Student: The surface this nanobody covers is a patch of helices and an adjoining loop on bacterial ClpS, the adaptor of the ATP-dependent Clp protease.

The target sequence is: MSSHTIEKPRTGPPGGGLGGQWRVIVRNDDHNTFDGVAHALARYIPGINVDRGLQFADQIHRCGLAIVWSGHQEAAELYWDQLHGAGLTMAPLEQG

The starting nanobody is: EVQLVESGGGLVQPGGSLTLSCAASGFTVRINIMAWYRQAPGKKRELVAYIIGEDLTMYMDSVKGRFTISRDNAKNSVYLQMNSLRAEDTAVYYCAKAQLRIGDIDADEYAYWGQGTLVTVSS

A model of the two together, with the target as the first chain:
């Protein structure tokens, strides 16, 4: 899975079922900083302030990825595009 | 503008304790990554501990369980409590406003540093 286009989930179905939520996932990389990730998230993802963004950056560092937003497809596509355009390393959108 | 002033270093016996303090100005510690580094004679400066967000902390293995990083947002200050000190902890300790990369936590090239405070552990 390597694209922001609509794709089948890489893992098994989530517990959410039909019309389930689309997950916006940021992956670790070798060039973004904690601050850069935090500010990009705070700018584009509703409900994330810089403190929460720093927590996500730490999770990405320790765990390799973080789900930064979940919800309906159109919003997930928008946030995915915005974060990708801000230079973050994105996993393909996945349902669930 | 950005200033970090460390204090609390000194001479202490093995097994002893010290508390290092770092007063920050020109930025808010609460919303930044704050860290302690140290540099022993003839060695590279190394990351000792960092604190992110509310209380997310990380320590190098050799100090884990002995050192505690904390902060006081009202005083815009960061602390390093050092217990069970050993000779190998002898170093100049630096407080830093760190810029950590998510894939490489060596923030050395992006950090602001204080002047440092010397900790000497010897009998």
């Amino acid at each position: 899975m390597s694209s922001h286009t609509i794709e089948k989930p890489r893992t098994g179905p989530p517990g959410g079922g039909l019309g389930g939520q689309w997950r916006v996932i940021v992956r670790n990389d070798d060039h973004n900083t904690f601050d850069g990730v935090a500010h990009a998230l705070a700018r584009y993802i509703p409900g994330i302030n810089v403190d929460r963004g720093l927590q996500f950056a730490d999770q990405i560092h320790r765990c390799g990825l973080a789900i930064v937003w979940s919800g309906h497809q159109e919003a997930a596509e928008l946030y995915w595009d915005q974060l990708h355009g801000a230079g973050l390393t994105m996993a393909p959108l996945e349902q669930g | 503008e950005v200033q970090l002033v460390e204090s609390g270093g000194g001479l202490v016996q093995p097994g002893g304790s010290l508390t290092l303090s770092c007063a920050a100005s020109g930025f808010t510690v609460r919303i930044n990554i704050m860290a302690w580094y140290r540099q022993a004679p003839g060695k590279k400066r190394e990351l000792v501990a960092y604190i992110i967000g509310e209380d997310l902390t990380m320590y190098m293995d050799s100090v884990k369980g002995r050192f505690t990083i904390s902060r006081d947002n009202a005083k815009n200050s960061v602390y390093l409590q050092m217990n069970s000190l050993r000779a190998e902890d002898t170093a100049v300790y630096y407080c830093a406003k760190a810029q950590l990369r998510i894939g490489d936590i060596d923030a050395d090239e992006y950090a602001y540093w204080g002047q440092g405070t010397l900790v000497t552990v010897s009998s």

What holds them together?

Tutor: Every structure and outcome here is a computed prediction, with nothing measured in an experiment. Numbering runs sequentially along each chain and follows no antibody scheme. In the binder's CDR1, R30 forms a salt bridge with target D51. Binder I33 and, in CDR2, I52 rest against target F34 and L54. In CDR3, L100, I102 and G103 make backbone hydrogen bonds to target F34, N32 and D29, respectively.

Student: The first candidate combines I52->W and G103->Y. Besides those contacts, I52 touches target D58. How does it fare?

Tutor: It is a far poorer predicted binder, with no reliable placement on ClpS. Tryptophan may crowd the helix, or tyrosine may disturb a backbone shape that needs glycine, but the two effects cannot be separated.

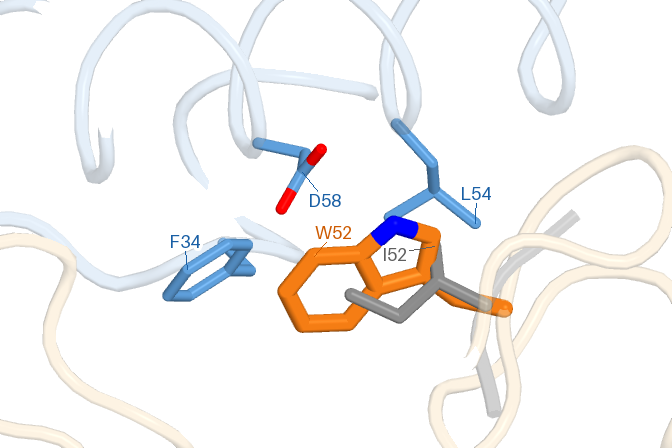
Binder I52->W beside target F34, L54 and D58, with the old side chain gray, the new one orange and target residues blue. In every panel, a dashed line is a polar contact in that particular model; the text goes by what most predictions agree on, which may be fewer bonds.

Student: What about Y50->R with I102->V? Y50 grazes target D58 and H61, while I102 nestles among target N28, D29, N32, F34 and V37.

Tutor: That pair also makes a much poorer predicted binder. Its position is uncertain, so new contacts cannot be read. Valine may underfill the pocket, though the arginine could equally be responsible.

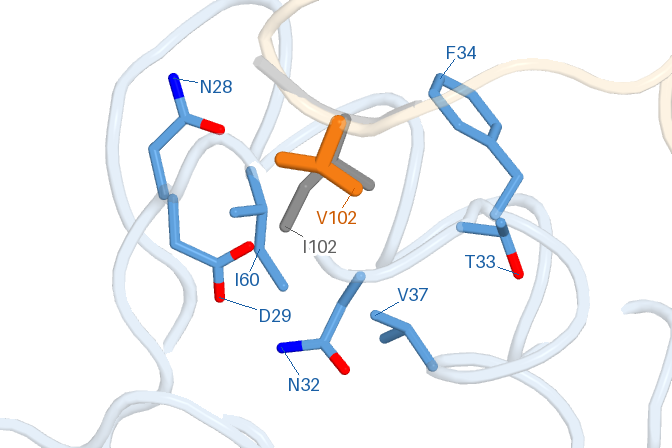
Binder I102->V among target N28, D29, N32, F34 and V37.

Student: And I31->N with Y50->N? I31 lightly touches target V50, D51 and L54, as Y50 does target D58 and H61.

Tutor: The result is a poorer predicted binder, without a dependable pose. Losing the aromatic ring may matter, but neither substitution is tested alone.

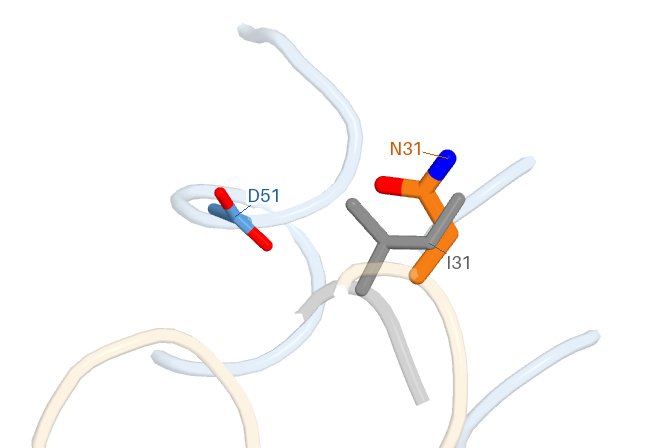
Binder I31->N near target D51.

Student: Next come I33->H and I105->A. I33 lies against target F34 and L54, and I105, in CDR3, against target H61.

Tutor: This candidate is a poorer predicted binder than the start and finds no convincing placement. Both substitutions give up branched hydrophobic side chains, which plausibly costs packing.

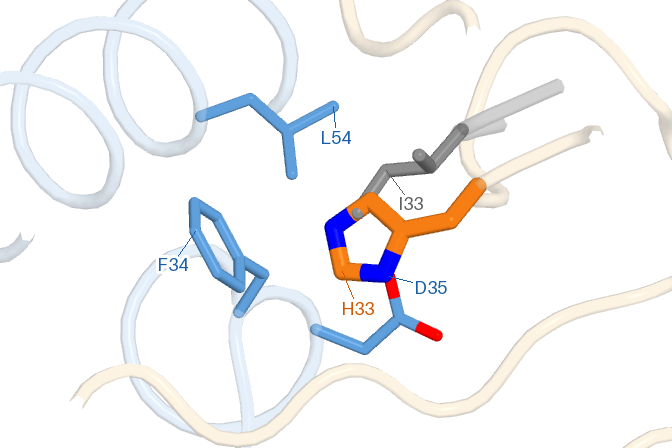
Binder I33->H beside target F34, D35 and L54.

Student: What happens with I52->L and Y110->N? I52 contacts target F34, L54 and D58, while Y110, in CDR3, has no consistent partner.

Tutor: They give a better predicted binder, which becomes the working design. L52 keeps target F34 and L54 and touches Q55 in place of D58, while N110 makes no lasting contact. Leucine's shape may fit the helix better, although an indirect contribution from N110 remains possible.

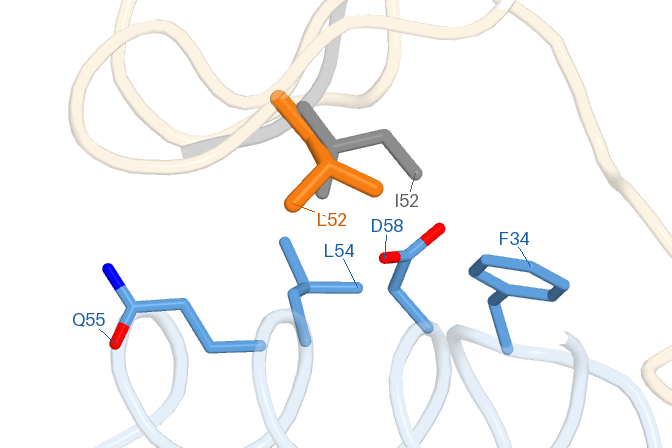
Binder I52->L beside target F34, L54, Q55 and D58.

Student: With that leucine against target F34, L54 and Q55, what does L52->F do?

Tutor: It yields a poorer predicted binder than the working design. The ring retains only target L54. Binder R30 also loses its salt bridge, and binder L56 its packing against target D58. The site seems to suit a compact aliphatic side chain more than an aromatic one.

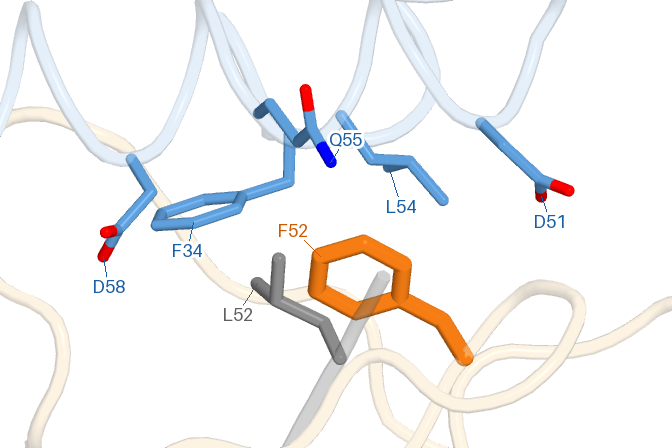
Binder L52->F beside target F34, D51, L54, Q55 and D58.

Student: How about I31->T? In the working design, I31 only brushes target L54.

Tutor: This is a better predicted binder, so T31 is carried forward. Threonine has no regular contact with ClpS, and the contacts don't explain the gain. A small polar residue may simply suit a position that buries little surface.

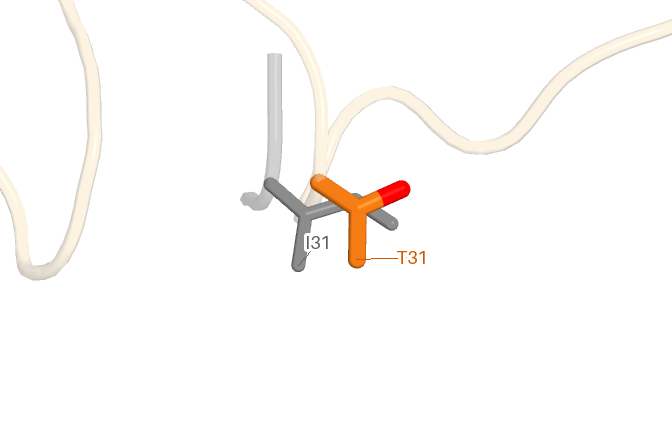
Binder I31->T, with no target residue close enough to draw.

Student: In CDR3, R101 skims the target from D30 through F34. What comes of R101->P?

Tutor: A far poorer predicted binder. Proline grazes only target N32 and T33, although binder I102 gains contact with T33. Proline restricts the backbone, and here it may strain the stretch between two residues that hydrogen-bond to the target.

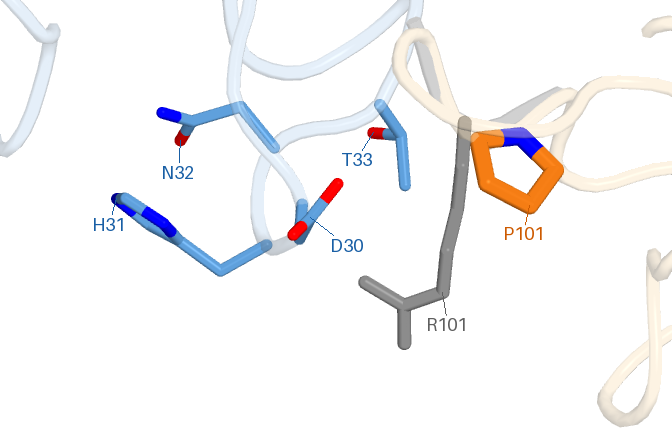
Binder R101->P beside target D30, H31, N32 and T33.

Student: A98, also in CDR3, hardly reaches target D35. What about A98->V?

Tutor: Small as the substitution is, the candidate is a much poorer predicted binder. Valine makes no steady contact, and binder I33 comes away from target L54. Extra bulk here may displace neighbouring binder residues.

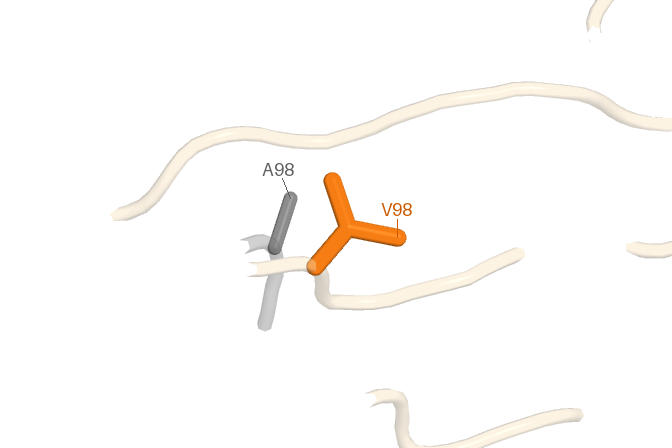
Binder A98->V, with no target residue within drawing range.

Student: Binder M58, in CDR2, leans on target R62. How does M58->S compare?

Tutor: Serine makes a better predicted binder and joins the working design. It forms a hydrogen bond with target R62. A short hydroxyl side chain probably complements that charged partner better than a long, nonpolar methionine.

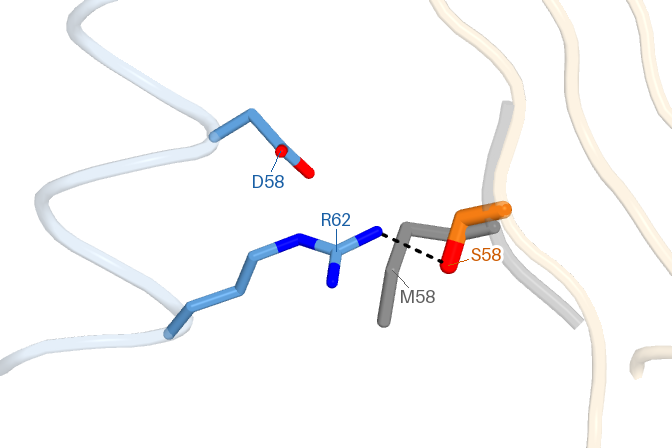
Binder M58->S near target D58 and R62.

Student: Now take Y50->L with A98->R. At this stage Y50 hydrogen-bonds to target D58, and A98 still just reaches target D35.

Tutor: Together they produce a far poorer predicted binder, with no trustworthy pose. Leucine cannot supply tyrosine's hydrogen bond, and arginine may crowd the position where valine fares badly. Either could account for the drop.

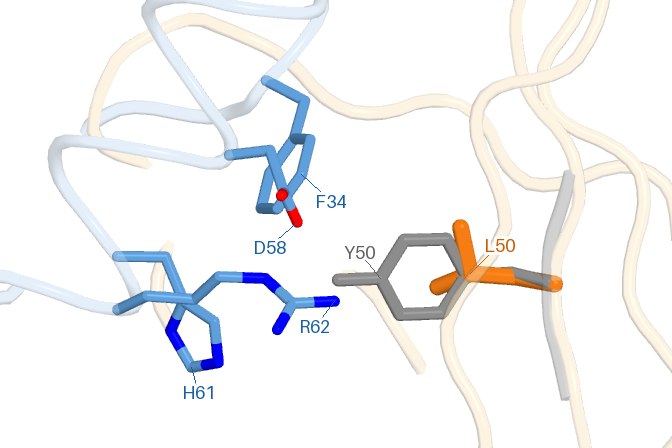
Binder Y50->L, laid onto the earlier design's pose, near target F34, D58, H61 and R62.

Student: What of E54->Y with S58->T? E54, in CDR2, sits against target D51 despite their like charges, and S58 bonds to target R62.

Tutor: The candidate is a much poorer predicted binder. Y54 has no stable partner, T58 hydrogen-bonds to target D58 instead, and binder R30 loses its salt bridge. These polar rearrangements may explain the result, but neither substitution can be singled out.

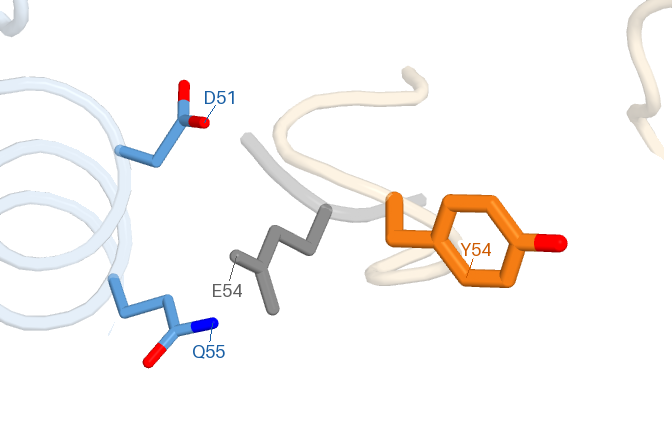
Binder E54->Y near target D51 and Q55.

Student: And L56->Y with I102->Y? L56, in CDR2, covers target Q55 and D58. I102 fills its pocket, now including target A57, and its backbone bonds to target N28, N32 and H61.

Tutor: Here we get a far poorer predicted binder that cannot be placed with confidence. Tyrosine may be too large for the pocket around I102, though Y56 could contribute.

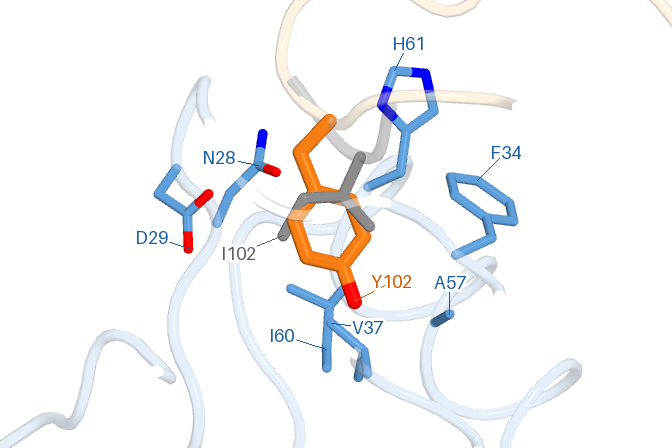
Binder I102->Y among target N28, D29, F34, V37, A57, I60 and H61.

Student: R101 now lightly touches target N32, T33, F34 and H61. What does R101->K change?

Tutor: It is a comparable predicted binder, and the working design keeps arginine. Lysine brushes target D30 through F34. One long, positive side chain apparently stands in for another where contact is so light.

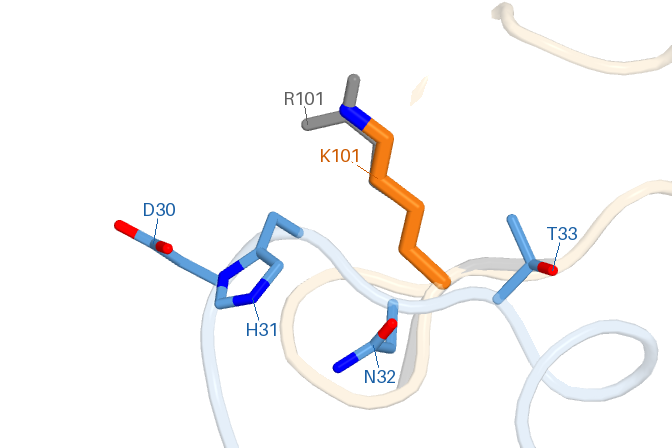
Binder R101->K beside target D30, H31, N32 and T33.

Student: What about I33->P, where isoleucine rests on target F34 and L54?

Tutor: That leaves a far poorer predicted binder. Proline loses both contacts and meets target D35 instead. It probably cannot span the hydrophobic pair, and it may also distort CDR1.

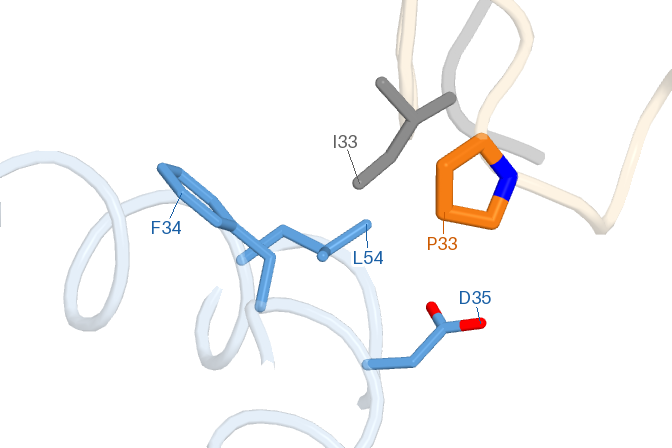
Binder I33->P beside target F34, D35 and L54.

Student: Back at R101, with its glancing contacts to target N32, T33, F34 and H61, how does R101->Y do?

Tutor: As a predicted binder it is about level, so arginine stays. The ring settles against target H31 and T33 without a clear benefit. Taken with lysine and proline, this suggests that backbone shape matters more here than side-chain chemistry.

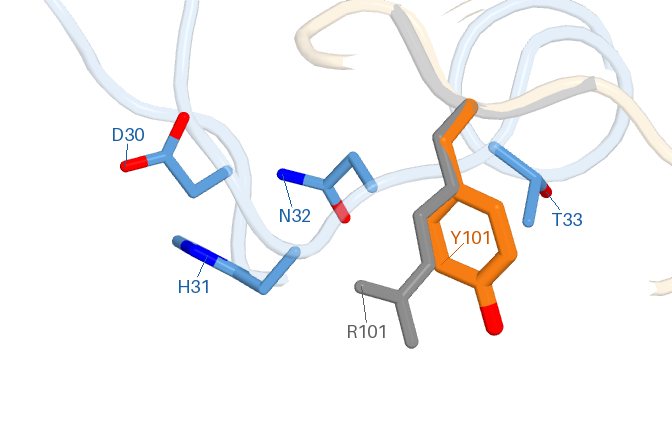
Binder R101->Y beside target D30, H31, N32 and T33.

Student: L100 both packs against target F34 and bonds to its backbone. What follows from L100->N?

Tutor: Asparagine makes a much poorer predicted binder. The backbone bond survives, but packing shifts to target T33. Binder Y50 gains target H61, while binder R30, I33 and I102 lose their salt bridge, L54 contact and N28 hydrogen bond, respectively. Hydrophobic cover over target F34 seems to steady the wider interface.

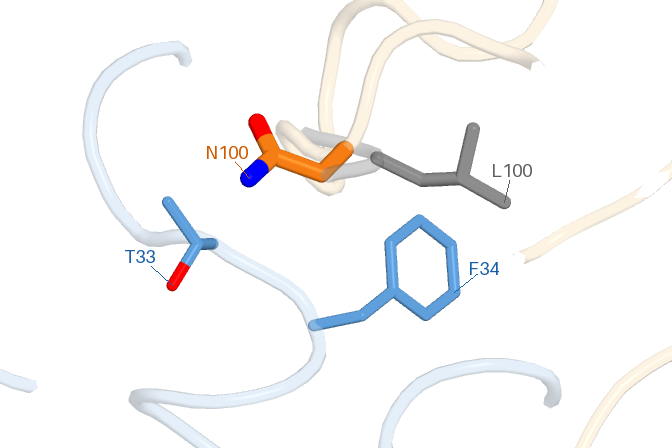
Binder L100->N beside target T33 and F34.

Student: Binder E54 lies against target D51, acid beside acid. What does E54->N do?

Tutor: It gives a poorer predicted binder, despite removing the like charge. N54 touches target D51 and Q55, but the salt bridge from binder R30 disappears, as it does in the candidate carrying Y54. The glutamate may help hold that arginine in position.

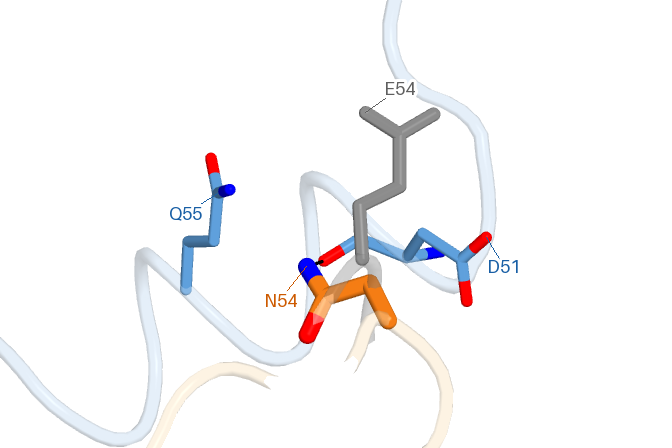
Binder E54->N near target D51 and Q55.

Student: And I105->Y? The isoleucine now contacts target F34 and H61.

Tutor: This one is a far poorer predicted binder. Tyrosine keeps target H61 and hydrogen-bonds to its backbone, but leaves F34. Binder Y50 gains target H61, and binder R101 gains target H31 and N32, yet binder R30, I33 and I102 suffer the same losses as with L100->N. The larger ring may tilt the nanobody away from its central contacts.

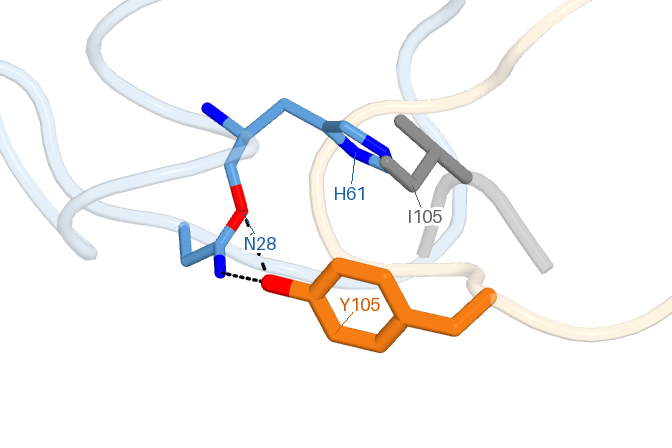
Binder I105->Y near target N28 and H61, with the old binder laid onto the new pose.

Student: Which design comes out best overall?

Tutor: The one carrying I31->T, I52->L, M58->S and Y110->N. It is a far better predicted binder than the start, with a modelled interface of moderate confidence.

Its sequence is: EVQLVESGGGLVQPGGSLTLSCAASGFTVRTNIMAWYRQAPGKKRELVAYILGEDLTSYMDSVKGRFTISRDNAKNSVYLQMNSLRAEDTAVYYCAKAQLRIGDIDADENAYWGQGTLVTVSS

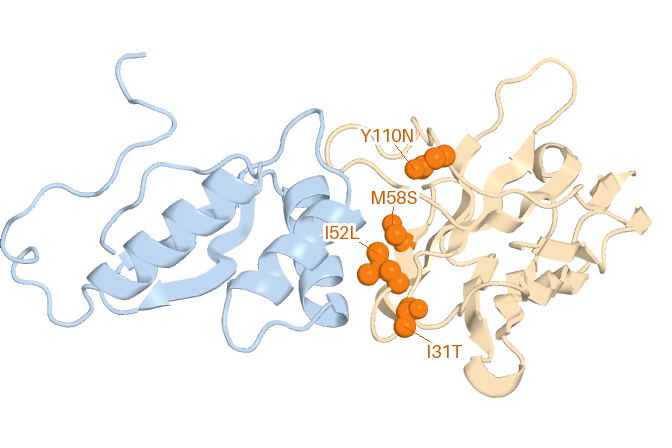
The whole final complex, with the target pale blue, the binder pale orange and side chains that differ from the start as orange spheres.

Student: So what does this target want from a binder?

Tutor: The predictions favor aliphatic side chains around target F34, supplied by binder I33, L52, L100, I102 and I105, with the first two also covering target L54. They also favor a CDR3 backbone that can hydrogen-bond to target N28, D29, N32 and F34.

Around that core, they favor polar partners: binder R30 for target D51, binder Y50 for target D58, and binder S58 for target R62. Binder E54 is worth keeping despite its charge, position 98 does best as alanine, and position 31 prefers threonine to isoleucine. Position 101 accepts arginine, lysine or tyrosine.

On the binder, the predictions argue against proline at 33 or 101, asparagine at 100, and aromatic rings at 52, 105 and possibly 102. An added contact at the rim is not expected to make up for disturbed packing around target F34.